Side-chain substitutions in a minibinder for chorismate mutase

The target was chorismate mutase from Bacillales, possibly a single domain of it: MNRMPFEQPTEHYDERISSIDEQLCALVRQRKDISADNPGVPPEDAISKWALKYNLYEELLRTLFTSMRMEDFFKPRVEPTGFRKHLSVLKMVEQDDQVYSVTVIRQYENASVIQLHVDWEEARDIPMDEHHHKSFELFLGEPYDCWQDGSSGTTGHCTYHFIVSPPLPDDISSMDLVFKEYHEPFKENPTGSEIVIQIE

The starting design was an 81-residue helical minibinder: SVDDYMTSRNRELYYEAQNAIDWIEGMDKTDAQKARLEELKEMLDEAKEKARQGYDPEMIKQALLLTLVLLQVLLDRVRAN

Predicted complex (target, then binder):
Amino acid sequence: MNRMPFEQPTEHYDERISSIDEQLCALVRQRKDISADNPGVPPEDAISKWALKYNLYEELLRTLFTSMRMEDFFKPRVEPTGFRKHLSVLKMVEQDDQVYSVTVIRQYENASVIQLHVDWEEARDIPMDEHHHKSFELFLGEPYDCWQDGSSGTTGHCTYHFIVSPPLPDDISSMDLVFKEYHEPFKENPTGSEIVIQIE
Amino acid sequence: SVDDYMTSRNRELYYEAQNAIDWIEGMDKTDAQKARLEELKEMLDEAKEKARQGYDPEMIKQALLLTLVLLQVLLDRVRAN
């Protein structure tokens, strides 16, 4: 297997292609602009055609376009630092035989941390299928960037951790926390279930 | 566990990769796709081991992101079977 990520960094760069590499960056920007940040990926027959035409590997092209489709995974994330205070939420919603709750929000100088608690009756648990992993995406609207930092659980209880950047205002009384449920990897094909925690 | 030696972001990427592997593991795959999955599992294991050894978190992040992209490519091809 080729192990490029852990090989020693090279100082080699052929300066003759520098302007071409800049044009590649400009084309990536243009793709985003024309498609309003939703370019998708080329169909397989286009990939095969271009690989033949330009004498490139199909897998290289698939990887190239897939990496641009997955741009959100490359977005910088903040690590919470400088704890400030707790904001009281103390809200719950019962939905689909589960109880969803948020008790507090932890405010940091550079971020906020939100925990979504999910509780259900132990006897109603279905053995975990190795195909199915539940995950959630938190939506707060602009300017907030939210990502799931992890999850943990015991029988009948699971907690999902979210980091929010920039930090939420200390007065959150008018905010809704919207959690969208996903079963498939890469946040694809949402289940259609949304959990809304209204602060007020 | 990875909680002990990965940054928050690298831990998230690692678990996303593990989730994708688990999902693909349960799907019908060609022999070539099975072999590819094993290669990607080895890449993920190496990123984990390098993180435990204290490699630069930025190097770990780049390895995890590459692994994720390759897992997405594999998943798309397996779905098309």

The site combined a helical face of the target (T66, S67, R69, M70, F73 and F74) with strand residues W147 to D149 and several loops, including K75 to E79 and H183 to E188. The binder's first helix ran past target E79, D149, F73 and F186. Its third helix lay against the helical face, and parts of its second and third helices met target F6.

All structures and binding effects here were computed rather than measured, so read them as predictions. Each candidate was built on and compared with the template, meaning the best design up to that point.

1. Following E12Q, the binder was predicted to hold the target about as tightly as the template did. In the first helix, E12 had packed against target W147 and Q148. Glutamine, similar in size but uncharged, lay against target D149 instead, and binder E16 lost its hydrogen bond to the backbone of target F186. The negative charge at position 12 seemed dispensable, but removing it brought no clear gain. The template stayed.

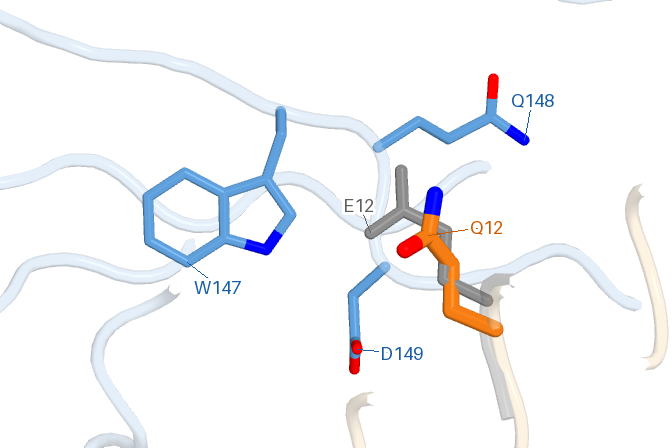
E12Q beside target W147, Q148 and D149, with the old side chain in gray, the new one in orange and target residues in blue. In every panel, a dashed line is a polar contact in that particular model; the description keeps to bonds found in a majority of the models.

2. The S8E variant had lower predicted affinity than the template and was dropped. S8, early in the first helix, had hydrogen-bonded to target D149 and, through its own backbone, to target E79. The glutamate variant could not be placed reliably, so its contacts were unknown. A longer, negative side chain would plausibly be unwelcome between those acidic residues, where a small hydroxyl had fitted.

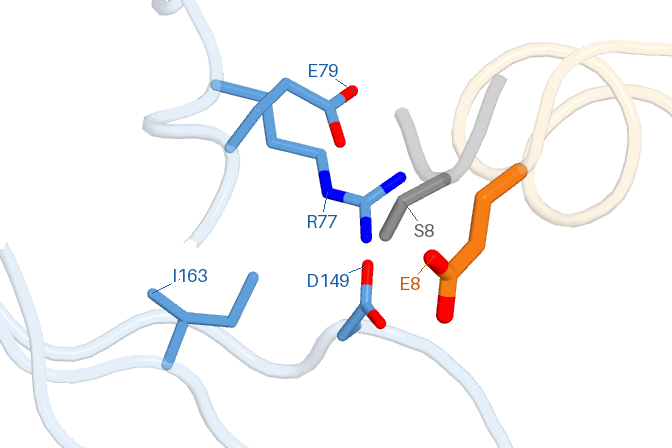
S8E with target R77, E79, D149 and I163.

3. Consider E16Y with L65V, a pair that greatly worsened predicted binding. In the first helix, E16 had rested on target F73 and F186 and hydrogen-bonded to the F186 backbone. In the third, L65 had covered target F73 and F74. No dependable bound arrangement emerged for this candidate. Tyrosine may have crowded the aromatic patch, or the shorter valine may have left a gap, but neither was tested alone and the blame could not be assigned. Both were discarded.

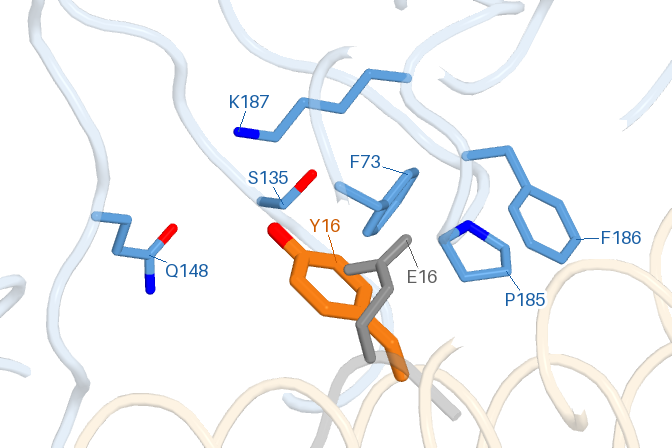
E16Y near target F73, P185, F186 and K187.

4. In the R9F variant, the binder's modelled hold on the target was essentially unchanged. R9, in the first helix, had hydrogen-bonded to the backbone of target F73 and used its own backbone to bond to target E79. It also lay against target R77, bringing like charges together. Phenylalanine kept only the packing on that arginine. Relief from repulsion may have offset the lost hydrogen bonds, and the template was retained.

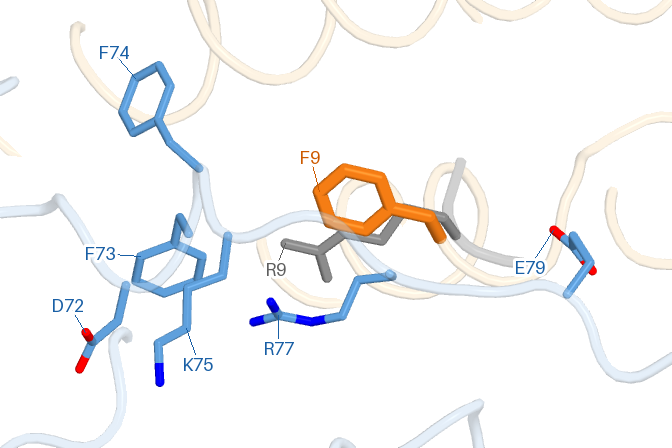
R9F with target F73, K75, R77 and E79.

5. Following E12Q and Q72R together, the binder was expected to bind more tightly. Q12 remained on target W147 but left Q148, and binder R9 also came to touch W147. In the third helix, Q72 had packed on target T66, M70 and F186. Arginine preserved that packing, extended it to target R69 and E188, and formed a salt bridge with E188, apparently worth the cost of sitting near the positive R69. Since E12Q alone had been neutral, Q72R was the likelier source of the gain, though the two could have cooperated. This candidate became the template, with both substitutions carried forward.

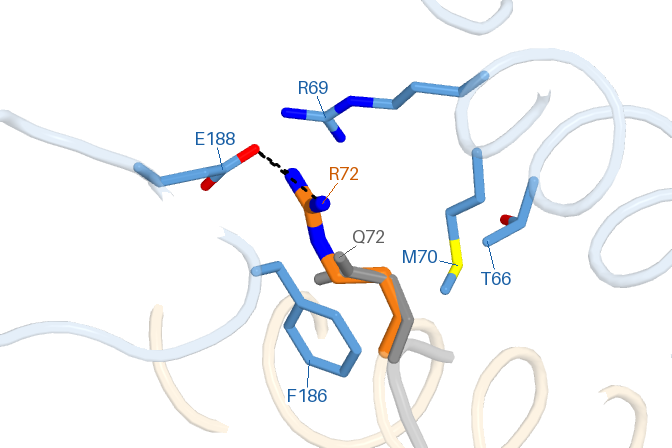
Q72R among target T66, R69, M70, F186 and E188.

6. The M43A variant was similar to the template in predicted affinity. Position 43, in the second helix, made no persistent contact with the target as either methionine or alanine. Binder R9 lost its contact with target W147, with no evident penalty. Trimming a side chain that did little at the interface seemed to cost little, and the substitution was not kept.

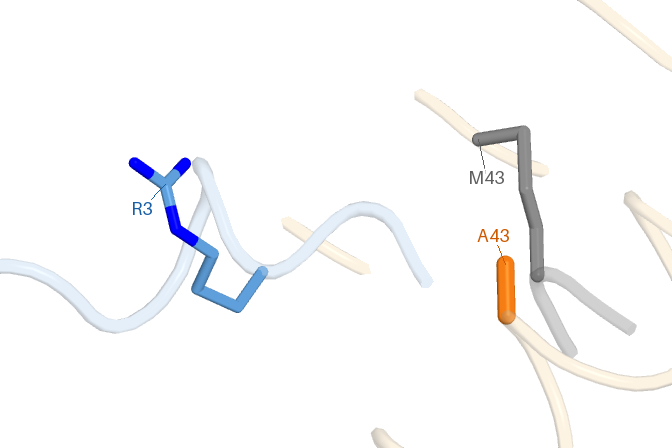
M43A shown with target R3.

7. Consider R72M, which weakened computed binding. Methionine still packed on target T66, R69, M70 and F186, but it could not form the salt bridge with E188. Binder R79 also lost its bridge to target E184. Other contacts appeared, with binder N19 hydrogen-bonding to E184 and binder L75 touching target P185, although binder E16 now sat near the like charge of E184. The result suggested that a long, greasy side chain was not enough at position 72 and that the charge mattered. Arginine stayed.

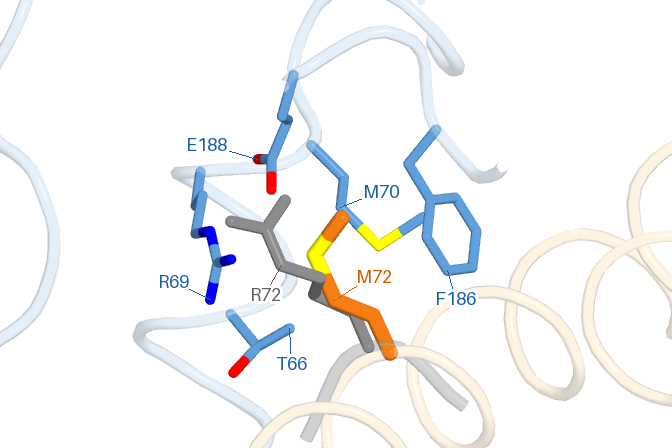
R72M with target T66, R69, M70, F186 and E188.

8. In the L71F variant, the predicted grip on the target hardly moved. L71, in the third helix, only grazed target F186, and the larger phenylalanine did no more. Binder E16 picked up packing on F186, without a clear effect. Position 71 was probably too peripheral for an aromatic ring to help, so the template stood.

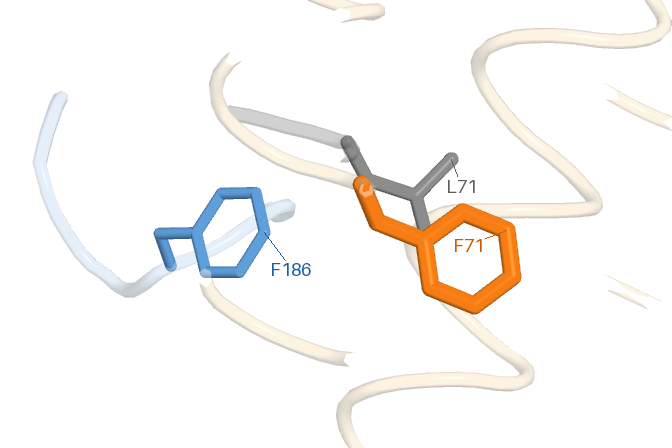
L71F near target F186.

9. Following E39L, the binder was expected to bind about as well as before. E39, in the second helix, had no lasting contact with the target, and leucine merely brushed target R3. A hydrophobic side chain generally pays off when it buries surface, and this one appeared to have little to bury against. It was not carried forward.

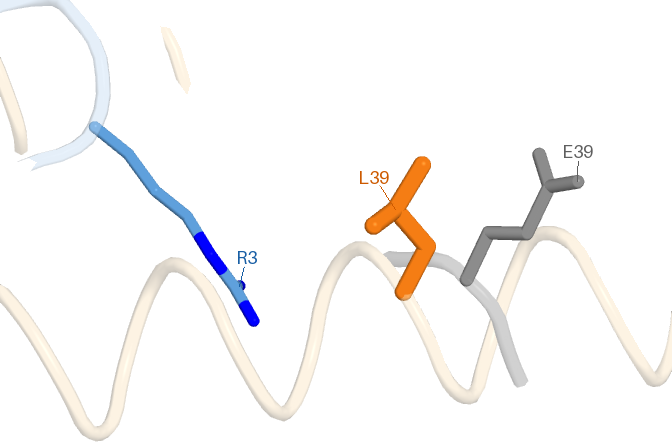
E39L shown with target R3.

10. For the A20R variant, predicted affinity fell below that of the template. A20, in the first helix, had sat against target F186. Arginine packed on both P185 and F186 and hydrogen-bonded to the P185 backbone. Binder Q12 also gained a hydrogen bond to the backbone of target Q148, and binder R36 a salt bridge with target E59. However, binder L68 lost its packing on F186. One reading was that a bulky, charged residue disturbed a close nonpolar fit that the added polar contacts could not replace. Alanine was retained.

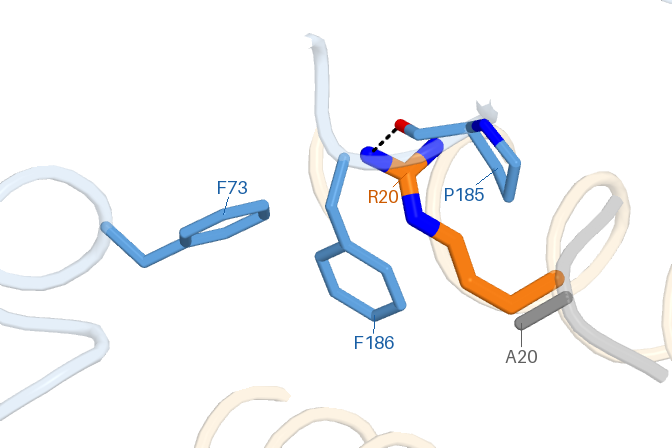
A20R beside target F73, P185 and F186.

11. Consider V69E, which sharply reduced predicted binding. V69, in the middle of the third helix, had nestled among target T66, S67, M70 and F74. Glutamate touched T63 and S67 and hydrogen-bonded to S67, but gave up T66, M70 and F74. Binder R9 also came away from target W147. Putting a carboxylate in a largely nonpolar spot means shedding water with little compensation, which probably compounded the lost packing. The candidate was rejected.

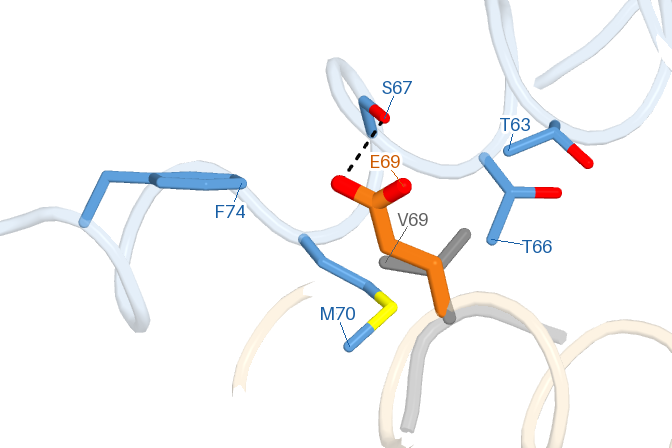
V69E among target T63, T66, S67, M70 and F74.

12. In the R79K variant, the computed hold on the target was about the same. R79, near the end of the third helix, had formed salt bridges with target E184 and E188. Lysine kept only the link to E184. The loss may have been tolerable because the positive charge remained and binder R72 offered E188 another partner. The template was unchanged.

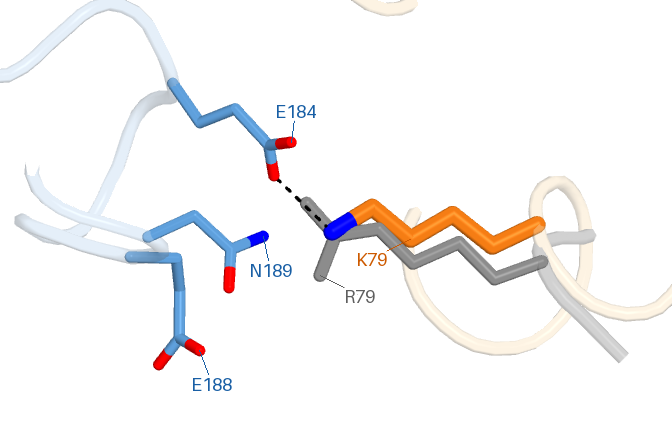
R79K with target E184, E188 and N189.

13. Following W23Y, the binder was predicted to bind more tightly. W23, late in the first helix, had lain across target H183, E184 and P185. Tyrosine kept E184 and P185 and let go of H183. Farther away, binder T7 gained a hydrogen bond to target E79, while binder R9 lost contact with target W147. The smaller ring may have let the helix seat differently, but the local contacts did not explain the gain. This candidate became the template.

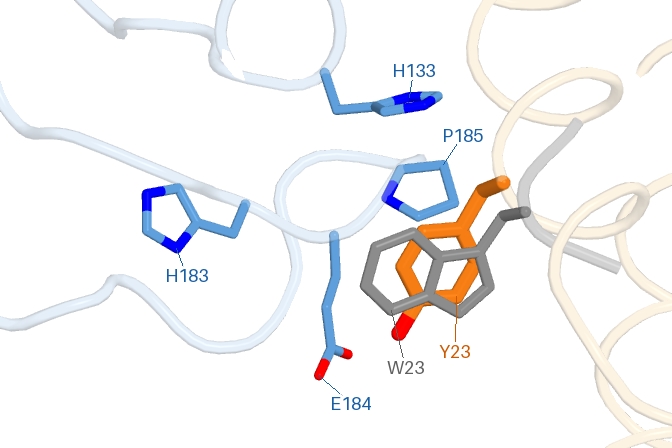
W23Y near target H133, H183, E184 and P185.

14. The D76T variant had far lower predicted affinity than the template. D76, in the third helix, had formed a salt bridge with target R69, whereas the neutral threonine made no sustained target contact. Target R69 also lay near binder R72, so the aspartate may have been easing that repulsion as well as supplying its own attraction. Aspartate stayed.

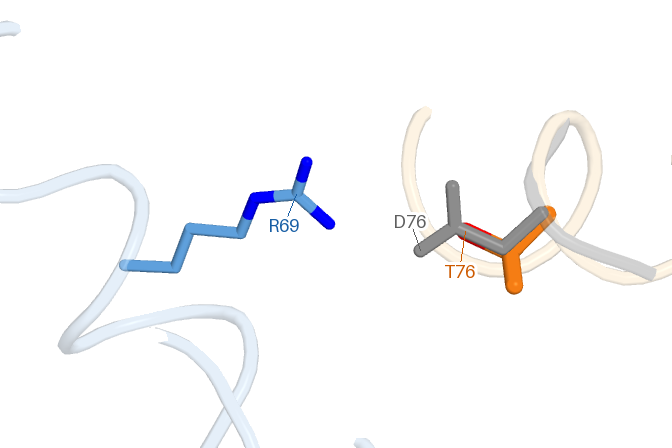
D76T opposite target R69.

15. Consider R9Q, which greatly improved predicted binding. R9 had packed on target R77, hydrogen-bonded to the backbone of target F73 and made a backbone hydrogen bond to target E79. Glutamine exchanged those bonds for hydrogen bonds to the backbone of target K75 and R77, and packed on P76 and R77. Nearby, binder S8 gained a hydrogen bond to target W147, and both S8 and binder R11 packed on target D149, although binder T7 lost its bond to E79. R9F had also removed the positive charge, on an earlier template and without benefit, so the likely advantage was a neutral amide able to pair with the loop's backbone. The substitution was kept.

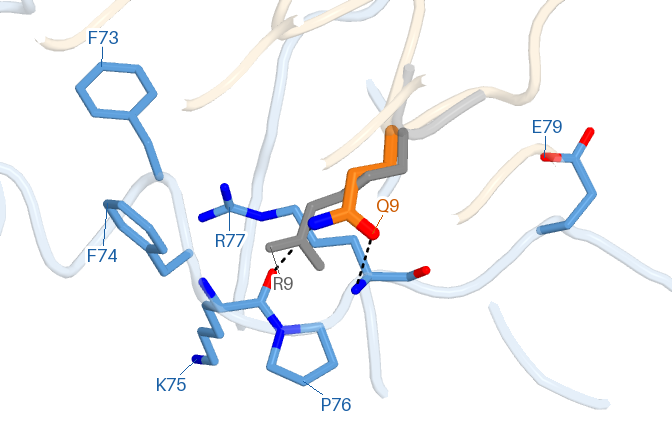
R9Q against target F73, K75, P76, R77 and E79.

The best design overall carried R9Q, E12Q, W23Y and Q72R. It had a confidently modelled interface and was predicted to bind far better than the start.

Its sequence was: SVDDYMTSQNRQLYYEAQNAIDYIEGMDKTDAQKARLEELKEMLDEAKEKARQGYDPEMIKQALLLTLVLLRVLLDRVRAN

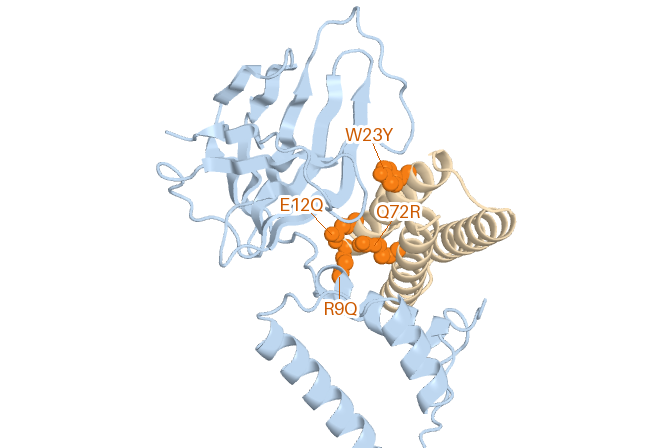
The final complex, with the target in pale blue, the binder in pale orange and the side chains that differ from the start as orange spheres.

For this target, the predictions favored a nonpolar center bordered by well-matched polar groups. The center called for a compact hydrophobic residue at binder position 69, against target M70 and F74, and a small one at position 20, against target F186. Binder E16 and L65, both on target F73, were best left alone, though they were only changed together. Tyrosine was preferred over tryptophan at binder position 23, beside target P185.

Around that center, the models favored binder R72 reaching target E188 and binder D76 paired with target R69, while either arginine or lysine served at binder position 79. The first helix did best with a small serine at position 8, near target D149, and glutamine at position 9 to meet the backbone of target K75 and R77. The tested changes at binder positions 39, 43 and 71 made little difference. The things to avoid, by these predictions, were glutamate at binder position 8 or 69, a large charged residue at 20, and loss of the charge at 72 or 76.